User: What is the target, and where is the nanobody modelled to sit?

Target, apolipoprotein D-like isoform X1 from Dysidea avara: MMMMARYCRLVSLLLAALVTRHVTAIDTVPQLNITQYLGTWYQVYGNLIVDEFTERHCKCVMAHYGALSNGSISVLNACRLKSPDGELNTIRGYAFRPDDKEQGKIEVVFGGKPIGGTNYWVVQLGPPTFNGTYYQYSVVTDPFSANLFVLARNVTEFKQKYDEDVTTILKQQGFTKFYNKPIETYQGNDCMYIKPF

Starting nanobody: QLQLVETGGGLVKPGGSLRLSCVVSGFTLSKYAMAWVRQAPGKELEWVSTINQKRDKLYYEDSVRGRFTISTDNAKNTLYLQMSSLKPEDTAVYYCARIEVYEPGFGFFLDPWGQGTQVTVSS

Predicted complex (target, then binder):
């Protein structure tokens, strides 16, 4: 009787500790080298809020990040509306890292002025880089874990090498809700991508 | 200047009802998808409900489905959350927010959102 009562209390304390840890904000990557993050990215997954709550249905979503002379990042995103050869849709902005101690937390601005809060939280990044190499995939969310998109340098390589591991971690990170679960983005060979250079 | 102001919170007994209001200024409510989110003490933000721009698609978090109703009055630039059959676990600060969609390739985020209104469900 006494041993079973002690066992039940230990289990209850462990469950309480697990619940407490679940109320903390999602962890961002501890390091992100901006130079090795620049260049062109292709979206592999987006989220349902964009697809469900817009009529535009972007195909072939891509992003290009460049260096600006003031140390910030130029942002050019593009897609094709409704079909891989459909109407081109683009948006331009800039990004910056307001706190060098929080390397995975970035603010992206599309028009207007900064709002004083980061909205681009990198929560997976890889593979590990060496000097001169580039990251091959990135998983991005916001402070509320409400947004989600997954970026890759090469979609086919991502699907072969990284997809299973990345999506397993996505489930562990809580990206299982209606609004934040990953939804595949069309990236077929018939995509008409822009040339940002 | 973009602004959202939540009102209608307060103390209510279990089983009671409240209507939250969110008056927006600086943008036209009817042009945007809108959300209600909440935060209970010591918990992460929880997405409660959303309504699309056309107002023909609604989302409710499972624990509030059938008890809460999201709606808008475009003439008053006001978003509502009608809450009924309130439970102690509904105790939280409730925020309204605009869903800003950054197509292509950025998804969305909540911008702007208000200061919140406290809802307390207690005997």
């Amino acid at each position: 009787m006494m041993m079973m009562a002690r066992y039940c209390r230990l289990v209850s304390l462990l469950l309480a500790a697990l619940v407490t840890r679940h109320v903390t904000a999602i962890d961002t990557v501890p390091q992100l080298n901006i130079t090795q993050y620049l260049g062109t990215w292709y979206q592999v997954y987006g989220n349902l809020i964009v697809d469900e709550f817009t009529e535009r249905h972007c195909k072939c979503v891509m992003a290009h990040y460049g260096a600006l002379s003031n140390g910030s990042i130029s942002v050019l995103n593009a897609c094709r509306l409704k079909s891989p050869d459909g109407e081109l849709n683009t948006i331009r902005g800039y990004a910056f890292r307001p706190d060098d101690k929080e390397q995975g937390k970035i603010e992206v601005v599309f028009g207007g002025k900064p709002i004083g809060g980061t909205n681009y939280w990198v929560v997976q990044l890889g593979p590990p880089t060496f000097n001169g190499t580039y990251y091959q995939y990135s998983v991005v969310t916001d402070p509320f874990s409400a947004n989600l998109f997954v970026l890759a340098r090469n979609v086919t390589e991502f699907k072969q090498k990284y997809d299973e591991d990345v999506t397993t971690i996505l489930k562990q990170q809580g990206f299982t809700k209606f609004y934040n679960k990953p939804i595949e983005t069309y990236q077929g060979n018939d995509c008409m991508y822009i040339k940002p250079f | 200047q973009l602004q959202l102001v939540e009102t209608g919170g307060g103390l209510v007994k279990p089983g009671g009802s409240l209507r939250l209001s969110c008056v927006v200024s600086g943008f036209t409510l009817s042009k945007y998808a809108m959300a209600w989110v909440r935060q209970a003490p010591g918990k992460e933000l929880e997405w409660v409900s959303t309504i699309n721009q056309k107002r023909d698609k609604l989302y409710y978090e499972d624990s509030v489905r059938g008890r809460f109703t999201i709606s808008t009055d475009n003439a008053k630039n006001t978003l509502y959350l009608q809450m009924s059959s309130l439970k102690p676990e509904d105790t939280a600060v409730y925020y309204c927010a605009r869903i800003e969609v950054y197509e292509p390739g950025f998804g969305f985020f909540l911008d702007p959102w208000g200061q919140g209104t406290q809802v307390t469900v207690s005997s």

Advisor: The site on this apolipoprotein D-like protein combines a helix carrying Ile49, Glu52 and Phe53, strands bearing Asn77 and Ile91, and loops holding Asn147 and Phe178. The nanobody's CDR2 meets the helix, while CDR3 reaches across to the strands. Numbering is sequential along each chain, not an antibody scheme. All structures here are computed predictions, and the outcomes come from scoring their interfaces, not from measurement.

User: Call the best design so far the parent. What do the nanobody mutations Leu29Val, Ala33Gly and Leu58Thr do?

Advisor: They score about level with the parent. Positions 29 and 58 have no stable target contact before or after, and position 33 only grazes target Phe53 either way. Binder Ile99 gains contact with that ring, while binder Glu103 loses target Val50.

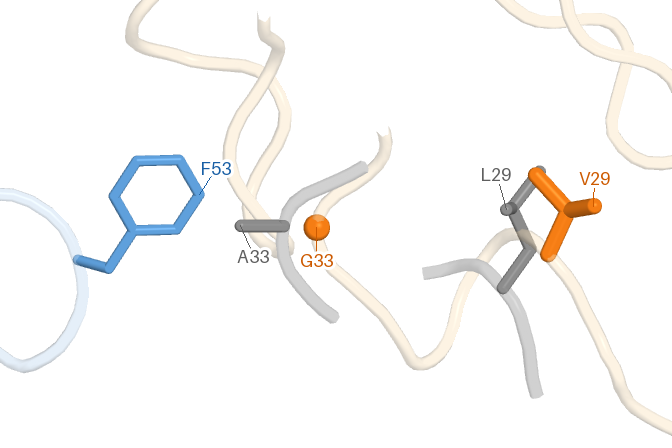
Ala33Gly and Leu29Val with target Phe53; old side chains are gray, new ones orange and target residues blue. Dashes in these pictures mark polar contacts in a single prediction; only those that persist from model to model count as bonds in the text.

User: What about Lys54Glu with Phe108Gln?

Advisor: This step scores far below the parent, and the variant cannot be placed reliably. In the parent, Lys54 forms a salt bridge with target Glu55, and Phe108 lies against target Asn47, Ile49, Ala146 and Asn147. Charge repulsion or the loss of a hydrophobic ring could each be responsible.

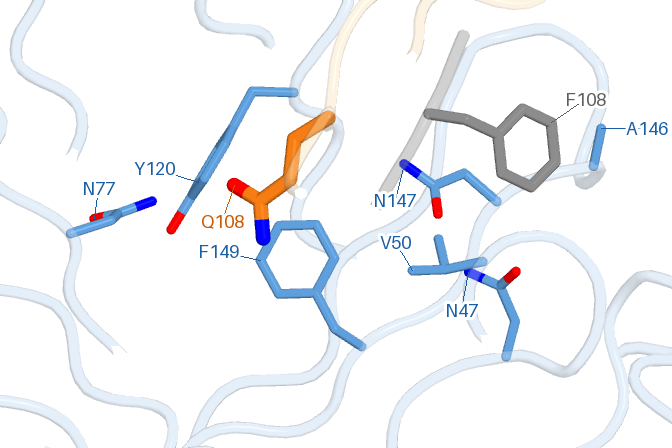
Phe108Gln laid onto the parent's pose, with target Asn47, Val50, Ala146 and Asn147.

User: And Val101Pro, Glu103Gly and Phe109Tyr?

Advisor: The score hardly moves. Proline keeps valine's contact with target Thr54, but glycine gives up target Val50 and Cys58, and tyrosine loses target Asn119. The nanobody shifts and its Lys54 salt bridge opens, perhaps offset by binder Tyr59 reaching target Leu48 and Phe53.

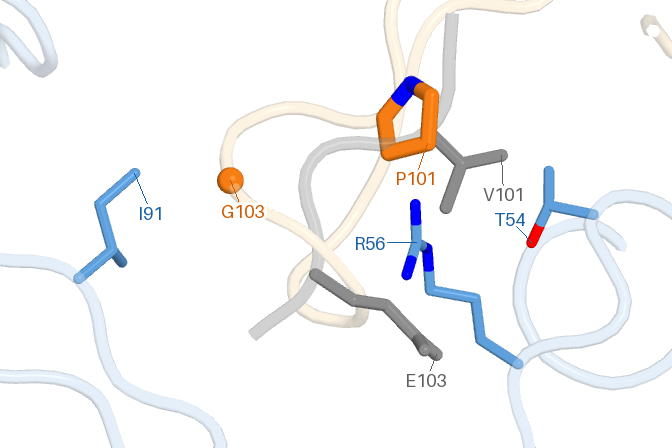
Glu103Gly and Val101Pro with target Thr54, Arg56 and Ile91, the parent laid onto the new pose.

User: What if Val101Pro and Glu103Gly come with Asp56Ser?

Advisor: That is expected to make little difference. Binder position 56 stays out of steady contact. In an altered pose, Pro101 touches target Arg56 as well as Thr54, and the Gly103 backbone hydrogen-bonds to that arginine. Binder Phe106 trades target Val108 and Phe110 for Val61 and Asn77, so gains and losses may cancel.

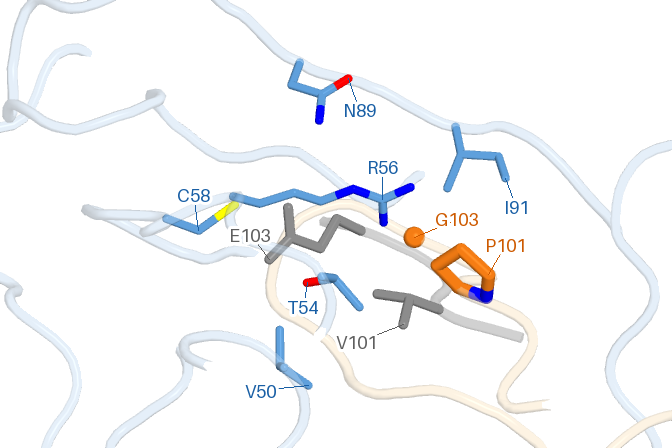
Glu103Gly and Val101Pro near target Val50, Thr54, Arg56 and Cys58.

User: How do Thr50Tyr, Pro104Gln and Asp111Asn fare?

Advisor: They underperform badly in silico, leaving no trustworthy pose. The parent's Thr50 rests on target Phe53, its Pro104 fits against target Asn77, Cys79, Ile91 and their neighbours, and its Asp111 only brushes target Ile115. Larger side chains at 50 or 104 may not fit.

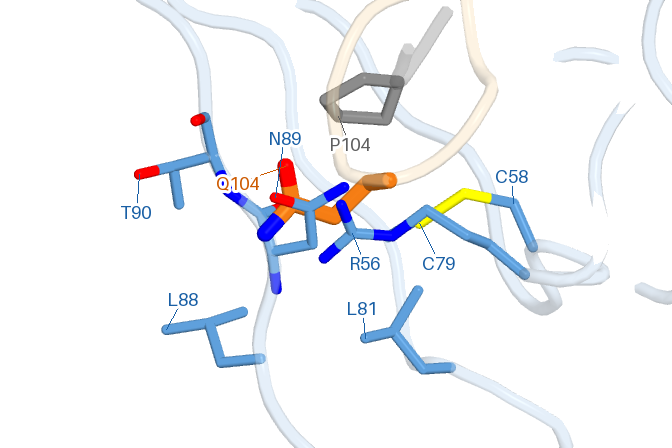
Pro104Gln laid onto the parent's pose, near target Cys58, Cys79 and Asn89.

User: What happens with Lys57Trp and Glu103Leu?

Advisor: The pair is inferior by the score. Lys57 forms a salt bridge with target Glu52 and hydrogen-bonds to its backbone, whereas tryptophan just leans on target Glu52 and Phe53. Leu103 exchanges target Val50 and Cys58 for glancing contacts, and the pose moves. Added hydrophobic surface may be a poor substitute for the charge pair.

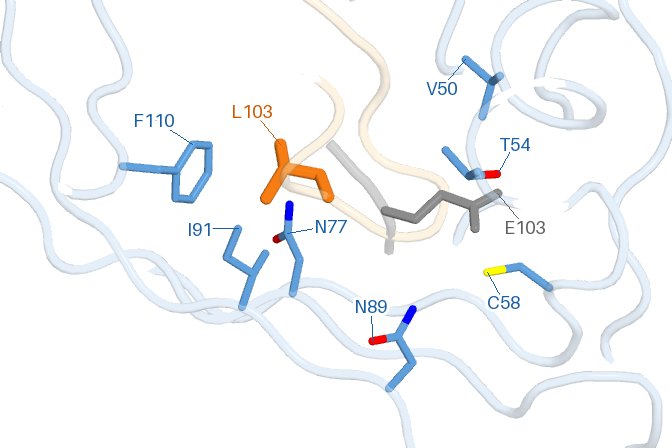
Glu103Leu among target Val50, Cys58, Asn77 and Ile91.

User: And Leu29Val with Ala33Gly, on their own?

Advisor: They roughly tie with the parent. Position 29 still has no steady partner, and Gly33 loses alanine's faint touch on target Phe53, which binder Ile99 now contacts. These CDR1 side chains seem to contribute little here.

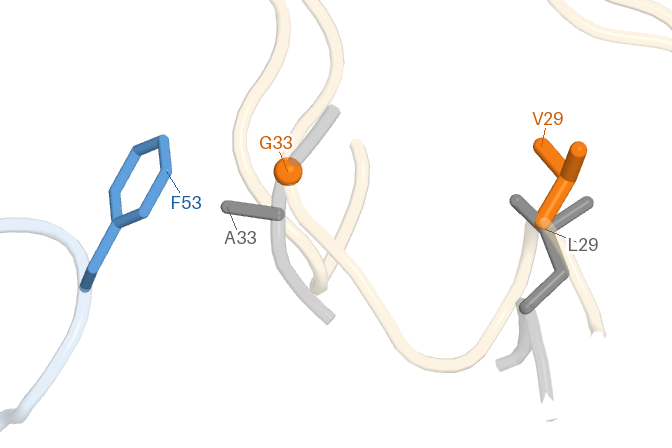
Ala33Gly and Leu29Val, shown with target Phe53.

User: What comes of Tyr102Gly, Gly105Tyr and Phe108Met?

Advisor: Together they are expected to hurt. Gly102 loses the ring's contact with target Phe110, and position 105 swaps a backbone hydrogen bond to target Asn77 for packing against Phe149. In the shifted pose, Met108 keeps target Ile49 and the backbone bond to Asn147 but covers less than phenylalanine. Lost aromatic packing is a plausible cause.

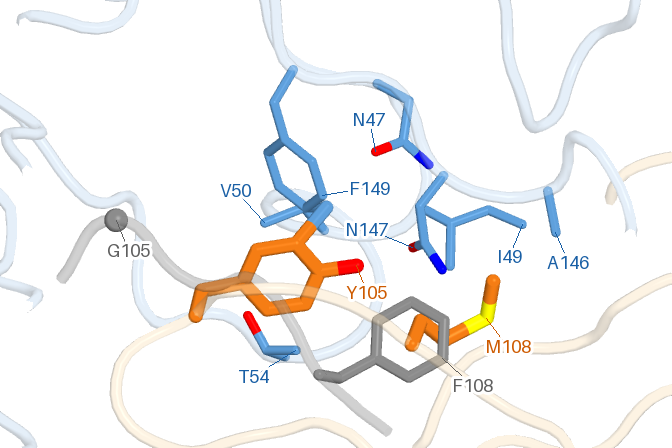
Phe108Met and Gly105Tyr with target Ile49, Asn147 and Phe149.

User: How about Pro104Leu and Leu110Lys?

Advisor: This variant is far inferior by the score, with no dependable placement. The parent's Leu110 has no steady target contact, while its Pro104 nestles against the target's strands and makes a backbone hydrogen bond to Asn77 there. Leucine may be too bulky at 104, though lysine could also disturb the loop.

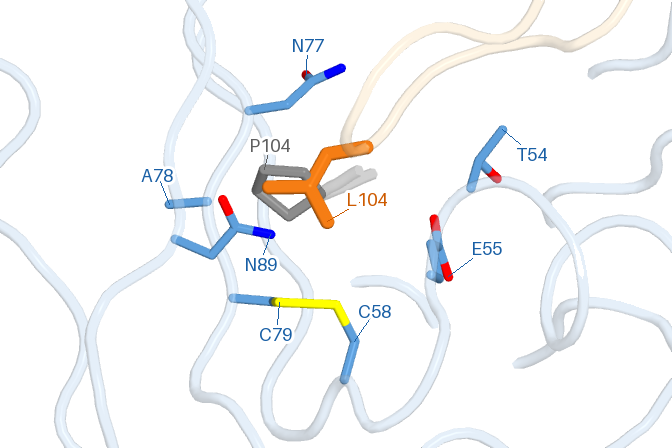
Pro104Leu beside target Asn77, Ala78, Cys79 and Asn89.

User: What do Glu103Gly, Pro104Gly and Phe109Thr do?

Advisor: They outperform the parent in silico, and all three are carried forward. Gly104 gives up proline's packing and makes backbone hydrogen bonds to target Arg56 and Asn89. Binder Phe106 leaves target Val108 and Phe110 for Val61, Asn77, Ala78, Cys79 and Ile91, largely proline's former place. Gly103 only skims the target, Thr109 loses target Asn119, and binder Asn52 gains a hydrogen bond to target Glu55. Flexible glycines may let the loop reseat, although no mutation is isolated.

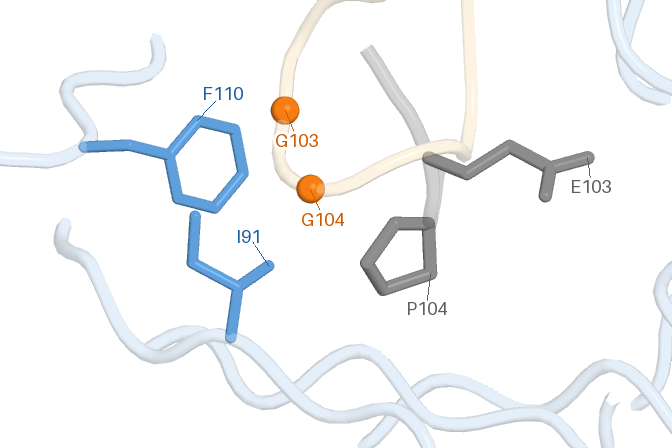
Pro104Gly and Glu103Gly with target Ile91 and Phe110, the old binder laid onto the new pose.

User: From this parent, what about Tyr59Ile, Phe108Asn and Thr109Phe?

Advisor: They are expected to hurt greatly, and no reliable pose emerges. The parent's Tyr59 contacts target Phe53 and Phe178, its Phe108 covers target Ile49, Val50 and Ala146, and its Thr109 has no steady partner. As with glutamine, a polar amide at 108 probably suits that hydrophobic patch poorly.

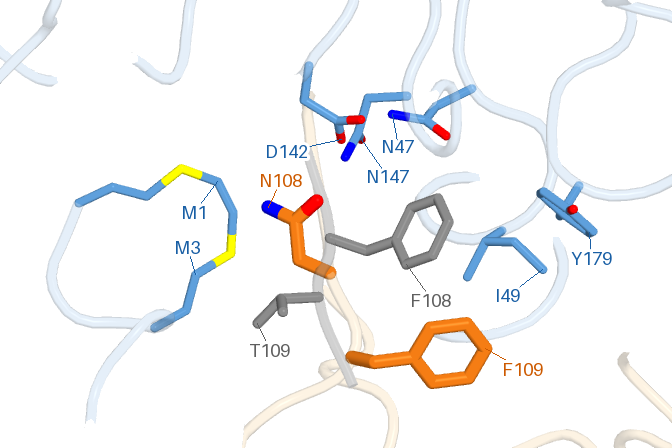
Phe108Asn and Thr109Phe laid onto the parent's pose, with target Asn47, Ile49 and Asn147.

User: And Thr50Arg with Tyr102Thr?

Advisor: The step scores far below the parent, and its placement is uncertain. Arginine puts a long, charged chain where threonine meets target Phe53. Thr102 lacks the tyrosine that lies on target Phe110 and hydrogen-bonds to target Asn119 and the Val108 backbone. Either change could be costly.

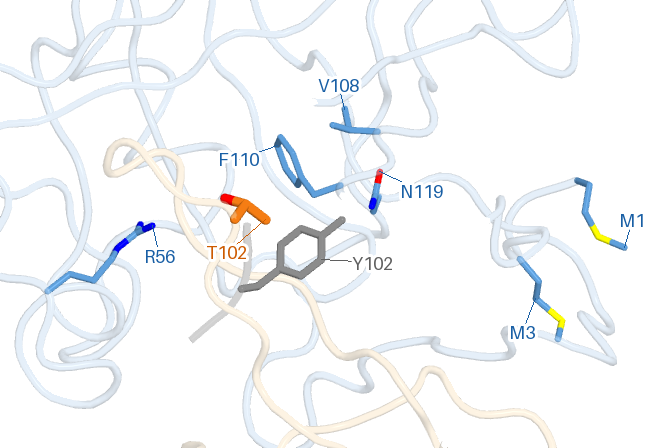
Tyr102Thr with target Val108, Phe110 and Asn119.

User: What is the effect of Tyr102Phe, Phe106Glu and Gly107Lys?

Advisor: They underperform by a wide margin in silico. Phe102 retains target Phe110 but loses tyrosine's hydrogen bonds. Glu106 keeps only target Val61 from the ring's contacts. Lys107 reaches target Gln43 and Phe149, where glycine made only light contact, and the pose moves. Placing a charge on the largely nonpolar patch at binder position 106 is a likely penalty.

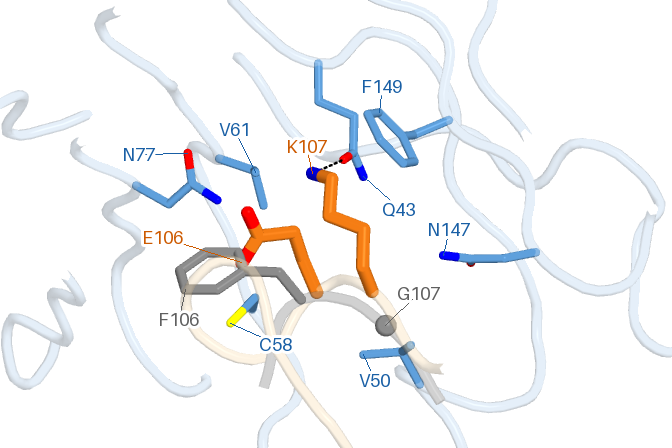
Phe106Glu and Gly107Lys with target Gln43, Val61, Asn77 and Phe149.

User: How do Tyr59His, Leu110Trp and Asp111Glu compare?

Advisor: They score below the parent. His59 keeps target Phe178 but loses Phe53, Trp110 gains target Ala146, and Glu111 drops a marginal contact with target Met3. The pose changes too, and these contacts reveal no clear cause.

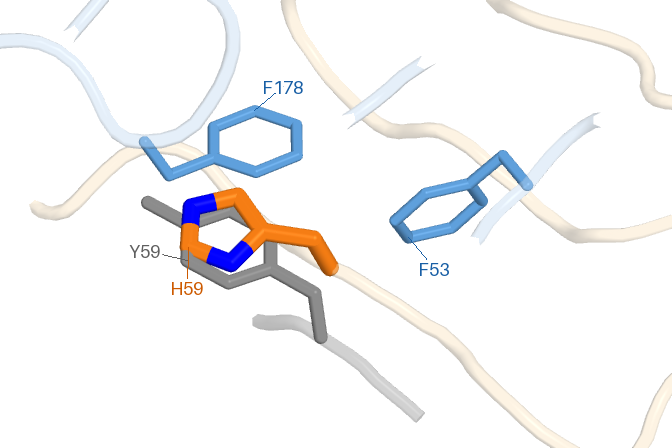
Tyr59His with target Phe53 and Phe178.

User: What about Tyr59Asn and Val101Ile?

Advisor: This pair is superior by the score and is kept. Asn59 retains target Phe178 without Phe53, while Ile101 contacts target Thr54 as valine does, in a shifted pose. Histidine at 59 has the same partner as asparagine, so the contacts do not explain the gain.

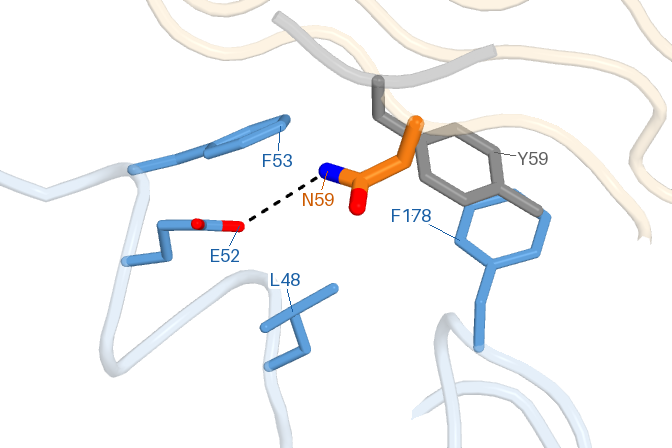
Tyr59Asn with target Leu48, Glu52, Phe53 and Phe178.

User: Which design is best overall?

Advisor: The one carrying Tyr59Asn, Val101Ile, Glu103Gly, Pro104Gly and Phe109Thr. It scores far above the start, and its interface is predicted with moderate confidence.

Final nanobody: QLQLVETGGGLVKPGGSLRLSCVVSGFTLSKYAMAWVRQAPGKELEWVSTINQKRDKLNYEDSVRGRFTISTDNAKNTLYLQMSSLKPEDTAVYYCARIEIYGGGFGFTLDPWGQGTQVTVSS

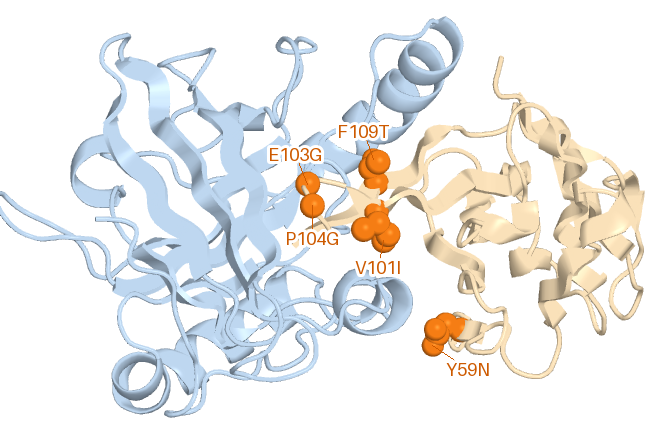
The final complex, with the target pale blue, the binder pale orange and side chains that differ from the start as orange spheres.

User: So what does this target want from a binder?

Advisor: The predictions favor three aromatic anchors in CDR3: Tyr102 on target Phe110, Phe106 on target Val61, Cys79 and Ile91, and Phe108 on target Ile49, Val50 and Ala146, with a backbone hydrogen bond to Asn147. They also favor glycines at binder positions 103 and 104, the latter bonding to target Asn89, and a nonpolar residue at 101 against target Thr54.

Along the helix, binder Ala33, Thr50, Asn52 and Ile99 surround target Phe53, while lysines at 54 and 57 face the target's acidic Glu55 and Glu52. Binder Trp47 and Asn59 meet target Phe178.

The predictions disfavor polar or charged replacements for the two phenylalanines, losing the ring at 102, bulky residues at 50 or 104, and replacing those lysines. Because every step combines mutations, these preferences for individual positions remain inferences.